The site on this polymer-forming cytoskeletal protein from Vibrio ishigakensis posed an awkward chemical problem. Its loops mixed greasy side chains with glycines and small polar residues, so a binder had to cover hydrophobic surface while accommodating exposed backbone groups.

Target sequence: MVEQGNILGDLIVSDRYELLGMCTGNVIVQRNSVLYLYGIVSKSITLEPGSKAFIQGIVGGDIINNGGHYSITGSVLGNIIEPSEIE

Starting 66-residue minibinder: MRKLKFKEIKLNLKFSDEEEKKKAKKEFDKLAKELENLMKEDKLKSLKVVPEGPNFIHFFYWYEED

Folding the sequences together gives this model.
């Protein structure tokens, strides 16, 4: 039986996605899109403006927040990078 | 002859400092590489990720082995 929801490479979320398996690459959550992570993202998650991520699984890399929202009940093993406030 | 194998791996996610976080990251990277290799060969048949409170996470997976 082939397990559904496994992704070799990057994932682009355009609307709504529930990831129960593994993404071996990076995830980009597009504008106004929603990710529900129950499984694994091996690398980083990038949140575009208006995006949402509900992280109950594991993110091996960083959360790169470019104007989205996230909720972490699982684990993020890298850093959470927020927009710069140089001004 | 292909055999169906099962593996359970438990990661400690309790970080009190950066050293423990780096250790958890190393263990995760090792597991992630193993799973990726299984996926590339179409040998990963089932994967379940089960949190155990705030400190641990369990990985349960079935895979084919030659």
């Amino acid at each position: 039986m082939v397990e559904q929801g496994n992704i070799l490479g990057d994932l682009i979320v355009s609307d709504r996605y529930e990831l129960l398996g593994m993404c071996t690459g990076n995830v980009i959550v597009q504008r106004n899109s929603v990710l529900y992570l129950y499984g694994i993202v091996s690398k980083s998650i990038t949140l575009e403006p208006g995006s949402k991520a509900f992280i109950q699984g594991i993110v091996g890399g960083d959360i790169i927040n470019n104007g989205g929202h996230y909720s972490i009940t699982g684990s993020v093993l890298g850093n959470i990078i927020e927009p710069s406030e140089i001004e | 002859m292909r055999k169906l194998k099962f593996k359970e791996i438990k990661l400690n996610l309790k970080f009190s400092d950066e050293e423990e976080k780096k250790k958890a990251k190393k263990e995760f990277d090792k597991l992630a590489k193993e799973l990726e290799n299984l996926m590339k060969e179409d040998k990963l048949k089932s994967l379940k990720v089960v949190p155990e409170g705030p400190n641990f996470i369990h990985f349960f997976y079935w895979y084919e082995e030659d």

The binder met the site with a helix, two strands and a loop. From the helix, Phe28 lay against the target's Ile40, Ser42, Ile58, Gly60 and Leu77, while Met39 reached the target's Asn6, Ile7, Leu8, Met22 and Thr24. All structures and outcomes described here were computed, and none was measured.

The first mutant carried p.Ile57Tyr in binder strand 3, where isoleucine had rested on the target's Ile58. Predicted affinity rose, and the replacement was kept. Tyrosine preserved that contact and hydrogen-bonded to the target's backbone at Gln56 and Ser75, probably suiting a spot where greasy and polar surfaces meet. Binder Lys21 also gained a hydrogen bond to the target's Asn79.

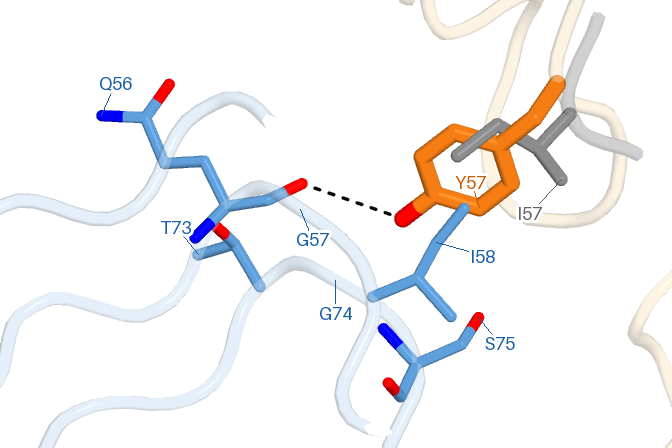
The p.Ile57Tyr replacement near target Gln56, Ile58 and Ser75, with the old side chain gray, the new one orange and target residues blue. Only one of the repeated predictions is pictured each time, with dashes for its possible hydrogen bonds; the text follows the consensus of the predictions, so the two can differ.

Next, p.Leu13Lys altered a loop residue touching the target's Ile58, and p.Lys21Met a helix residue hydrogen-bonded to the target's Gly78 backbone and Asn79. The calculation disfavored the pair. Both new side chains merely grazed the target. Methionine cannot donate lysine's hydrogen bonds, a plausible cost, although neither replacement was tested alone.

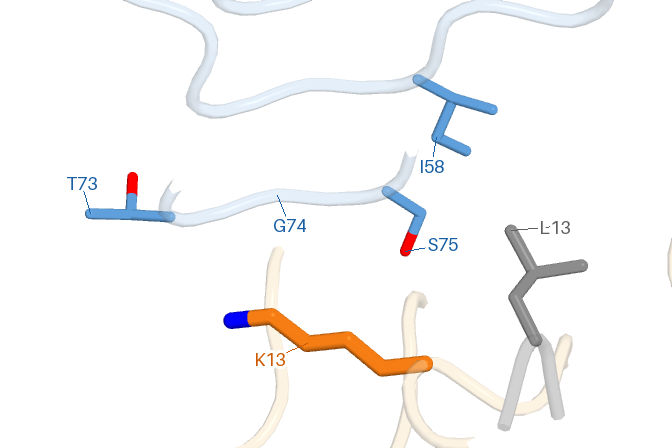
The p.Leu13Lys replacement beside target Ile58, Thr73, Gly74 and Ser75.

In the helix, p.Lys25Tyr replaced a lysine that lay along the target's Leu77 and hydrogen-bonded to its Gly60 backbone. Predicted affinity fell. The ring still met Leu77, but the Gly60 bond vanished, as did binder Lys21's hydrogen bonds. A flexible amine apparently served this exposed backbone better than a rigid ring.

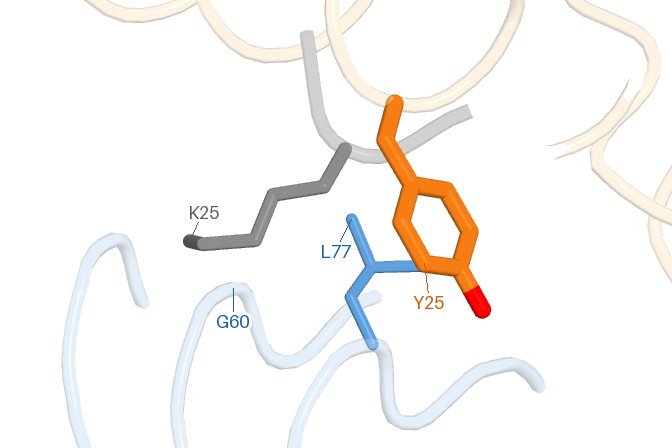
The p.Lys25Tyr replacement with target Gly60 and Leu77.

Binder Phe59, in strand 3, covered the target's Ile40 and Ile58 before p.Phe59Asp. This mutant was disfavored by the calculation. Aspartate made no lasting contact, and binder Tyr57 lost its hold on the target's Gln56 and Ile58. A carboxylate beside two isoleucines was probably costly to shield from water.

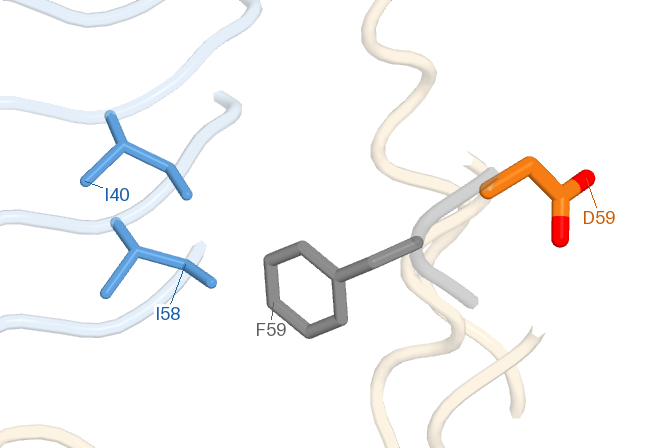
The p.Phe59Asp replacement with target Ile40 and Ile58.

The same phenylalanine underwent p.Phe59Tyr alongside p.Leu47Ile, whose original strand 2 leucine brushed the target's Asn6, Gly21, Met22 and Ile40. Predicted affinity dropped. Tyr59 retained both isoleucine contacts and Ile47 met the target's Gly21, but hydrogen bonds to the target's Gln56 and Asn79 disappeared. Either the added hydroxyl or the altered branching could have been responsible.

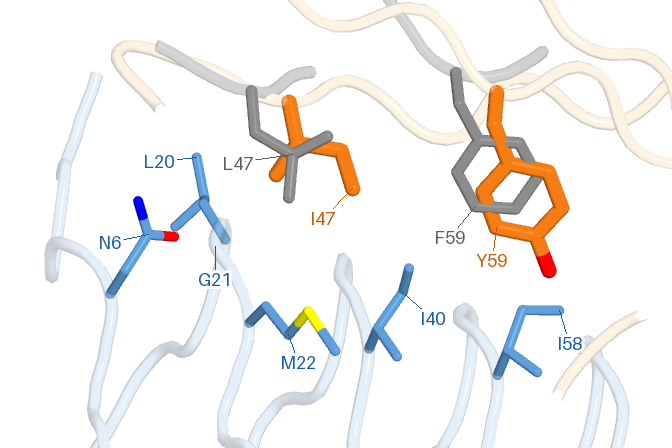
The p.Leu47Ile and p.Phe59Tyr replacements among target Gly21, Met22, Ile40 and Ile58.

On its own, p.Leu13Ser removed the loop leucine that leaned on the target's Ile58. Predicted affinity held about level, and the mutant was set aside. Serine scarcely reached the target, but binder Leu11 now met the target's Ile58 and Leu77, and binder Asn12 formed a backbone hydrogen bond with its Ser75. The loop seemed able to compensate.

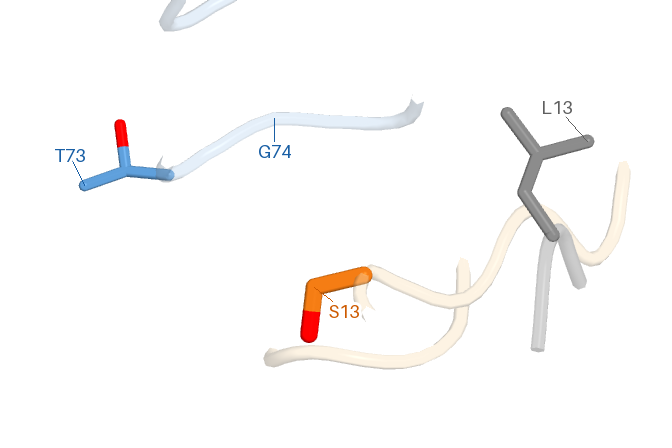
The p.Leu13Ser replacement near target Thr73 and Gly74, with the old binder overlaid on the new pose.

Two strand 3 rings were exchanged in p.Phe56Val and p.Phe59Val; the first had no stable contact, while the second covered the target's Ile40 and Ile58. The calculation favored this mutant, which became the best design so far. Neither valine touched the target consistently, and hydrogen bonds to its Gln56 and Gly78 were lost. However, binder Leu13, Leu47 and Asn55 gained contacts with target Leu77, Met22 and Ser75, respectively. Smaller, strand-friendly side chains may have let the binder settle differently, though neither earned individual credit. The earlier aspartate result now looked more like a problem of polarity than of a missing ring.

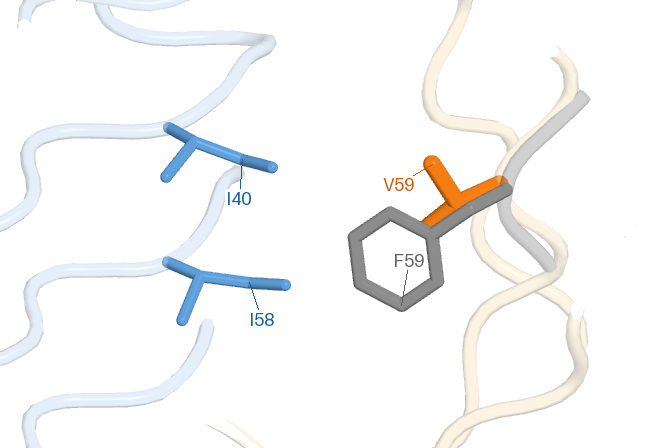
The p.Phe59Val replacement with target Ile40 and Ile58.

With p.Leu35Tyr, a helix residue resting on the target's Met22 grew larger. Predicted affinity declined. Tyrosine still touched Met22, but binder Met39 no longer did, suggesting that the ring had crowded out its neighbor.

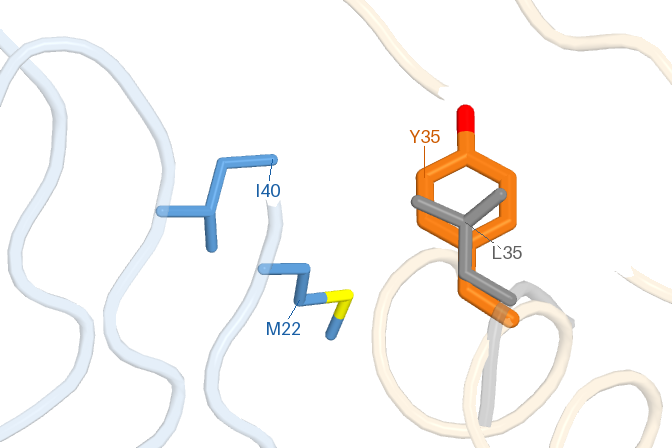
The p.Leu35Tyr replacement beside target Met22 and Ile40.

At the binder's N-terminus, p.Met1Gly removed a side chain with no regular target contact. The mutant was favored by the calculation and carried forward. Glycine made no such contact either, so the contacts left this gain unexplained.

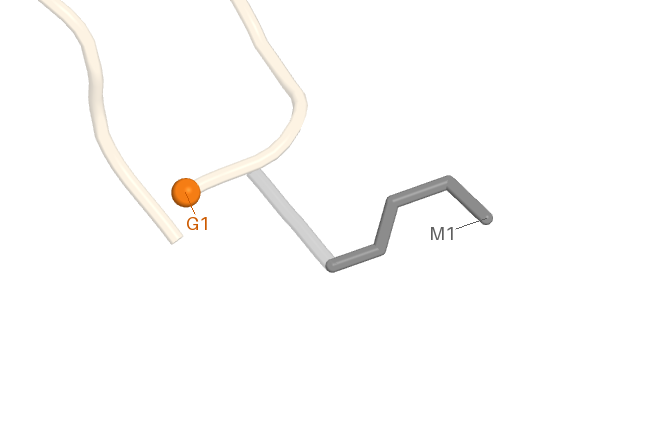
The p.Met1Gly replacement, with the old binder overlaid on the new pose and no target residue close enough to draw.

Another mutant combined p.Leu35Tyr with p.Leu47Pro. Both leucines had touched the target's Met22, and Leu47 also its Gly21. Predicted affinity fell. Yet Tyr35 spread over the target's Met22, Thr24 and Ile40 and hydrogen-bonded to its Ser42, while Pro47 met its Asn6 and Met22. Proline may have strained the strand, but tyrosine had already been disfavored alone, and the added contacts did not rescue it.

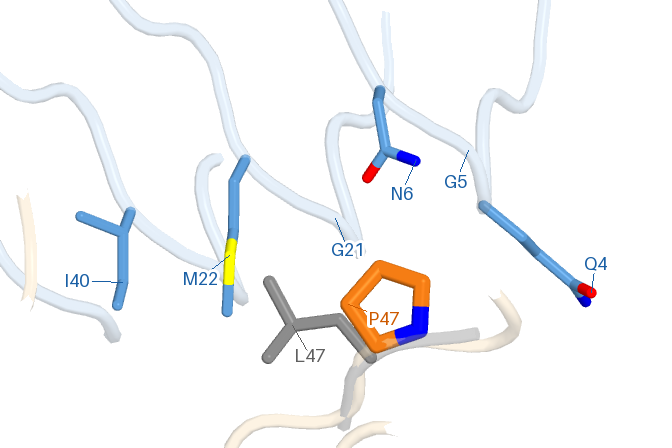
The p.Leu47Pro replacement near target Asn6, Gly21, Met22 and Ile40.

The pair p.Lys21Arg and p.Phe60Asp changed a lysine hydrogen-bonded to the target's Asn79 and a strand 3 residue without steady contact. Predicted affinity rose, and both joined the best design so far. Arginine lay against the target's Leu77 and hydrogen-bonded to its backbone, while binder Asn55 gained a bond to the target's Gly74 backbone. Arginine's long stem and polar tip plausibly suited that edge, but Asp60, though it stayed off the interface, could also have contributed.

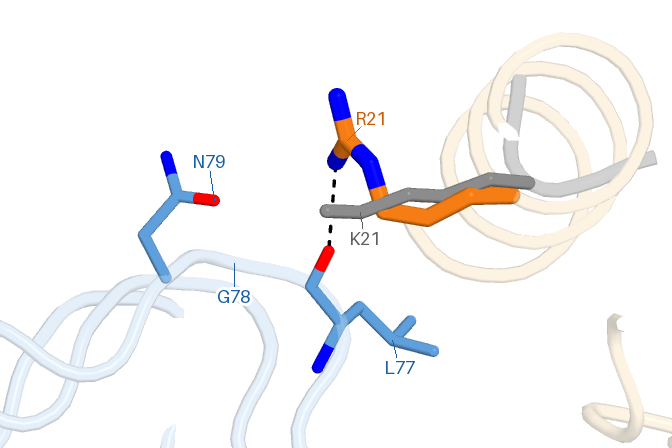
The p.Lys21Arg replacement with target Leu77, Gly78 and Asn79.

Then came p.Lys5Arg, at a strand 1 position clear of the target, and p.Phe15Tyr, where a loop ring skimmed the target's Val76 and Leu77. The calculation showed no real preference, and neither was retained. Arg5 stayed clear, while Tyr15 met Leu77 and hydrogen-bonded to the Val76 backbone. That bond perhaps only replaced one with water.

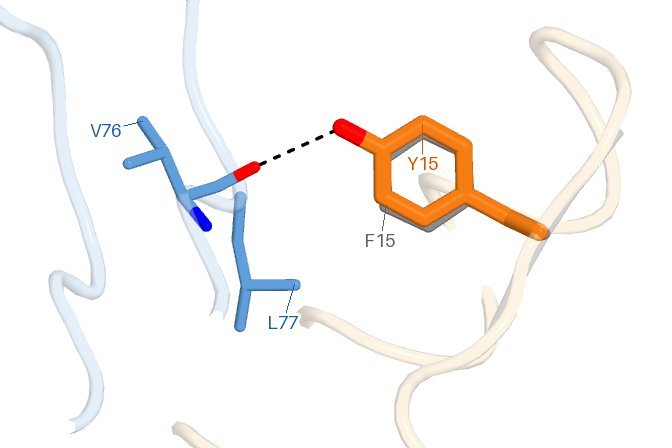
The p.Phe15Tyr replacement with target Val76 and Leu77.

In p.Glu36Pro and p.Tyr57Phe, the glutamate had touched the target's Thr24, and the tyrosine had touched its Ile58 and hydrogen-bonded to its Ser75. The combination was disfavored by the calculation. Pro36 met the target's Met22 and Thr24, and Phe57 remained against the target but formed no hydrogen bonds. Losing the hydroxyl and putting proline in a helix were both credible, inseparable causes.

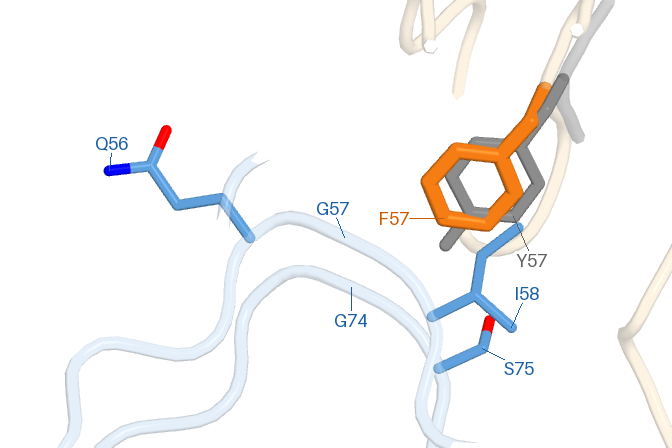
The p.Tyr57Phe replacement among target Gly57, Ile58, Gly74 and Ser75.

Strand 2 received p.Val49Thr where valine sat on the target's Gly39 and Ile40. Predicted affinity was essentially unchanged, so valine stayed. Threonine made only glancing contacts, but binder Val59 now reached Ile40, possibly making up the difference.

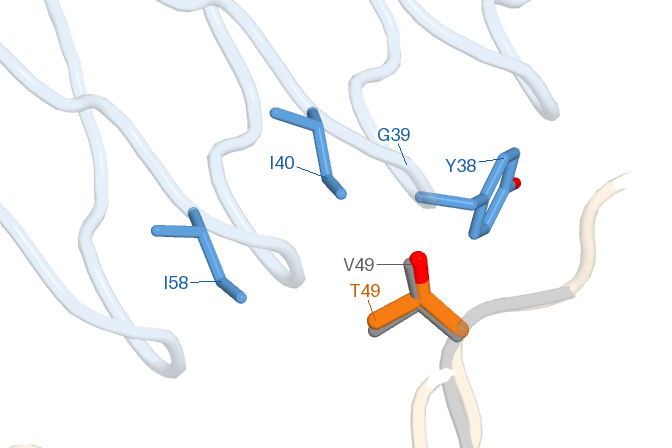
The p.Val49Thr replacement near target Tyr38, Gly39, Ile40 and Ile58.

The helix replacements p.Glu36Gln and p.Met39Leu involved the glutamate on the target's Thr24 and the methionine spanning its Asn6 to Leu8, Met22 and Thr24. The calculation rated the mutant about equal, and it was not adopted. Glutamine kept Thr24, while leucine held only Asn6 and Leu8, hinting that neither the charge nor methionine's full reach was essential.

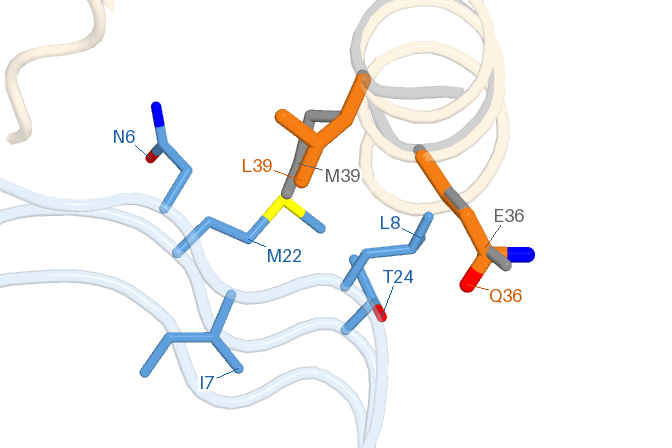
The p.Met39Leu and p.Glu36Gln replacements with target Asn6, Ile7, Leu8, Met22 and Thr24.

Neither the loop lysine in p.Lys14Arg nor the helix lysine in p.Lys22Glu had a persistent target contact. Predicted affinity barely moved, and both lysines stayed. The new residues also remained off the interface, presumably why even a charge reversal mattered little.

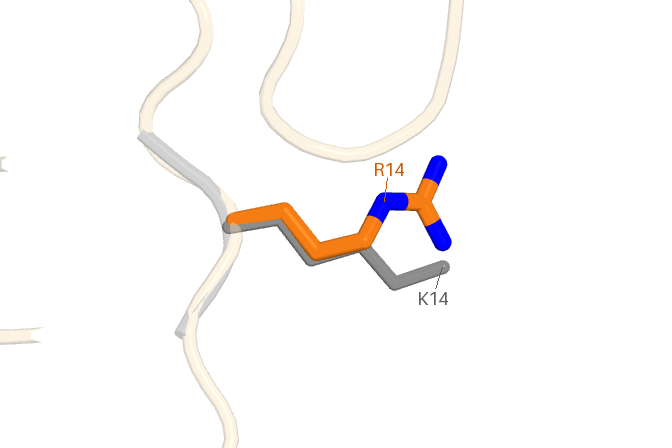
The p.Lys14Arg replacement, with no target residue near enough to draw.

Likewise, p.Asp29Glu in the helix and p.Glu52Ala in strand 2 altered residues that did not engage the target. The calculation was indifferent, and the best design so far stood. Neither new side chain found a partner, consistent with positions facing solvent.

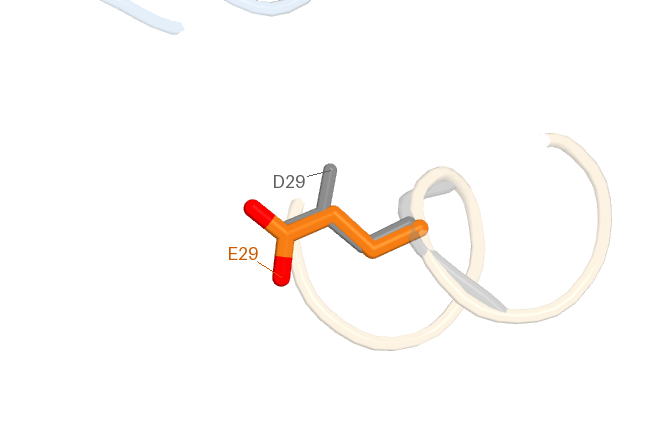
The p.Asp29Glu replacement, with no target residue within drawing range.

The overall best design therefore carried p.Met1Gly, p.Lys21Arg, p.Phe56Val, p.Ile57Tyr, p.Phe59Val and p.Phe60Asp. The calculation favored it far above the start, and its interface was predicted with confidence.

Final sequence: GRKLKFKEIKLNLKFSDEEERKKAKKEFDKLAKELENLMKEDKLKSLKVVPEGPNVYHVDYWYEED

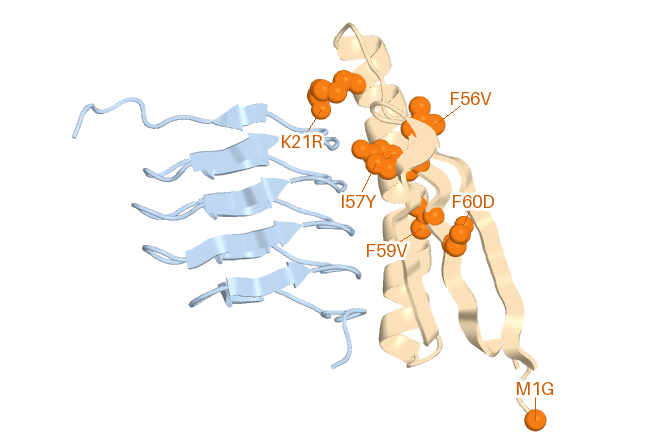
The final complex, with the target pale blue, the binder pale orange and side chains differing from the start as orange spheres.

The predictions favored a hydrophobic center bordered by hydrogen bonds to the target's backbone. Binder Phe28, never varied, covered the target's Ile40, Ile58 and Leu77, while aliphatic residues at binder positions 35, 39 and 47 surrounded the target's Met22. Binder Leu13 and Val49 added contact but tolerated small polar substitutes. At the border, the preferred binder residues combined a nonpolar body with a hydrogen-bond donor: Arg21 at the target's Leu77, Lys25 at its Gly60, and Tyr57, assisted by Asn55, at its Ser75. Binder position 59 did well with a small hydrophobic residue, in company with Val56.

The predictions argued against tyrosine at binder positions 25 and 35 and aspartate at 59. Less certainly, since these came in pairs, they also argued against proline in the contacting helix or strand and against removing the donors at 21 and 57.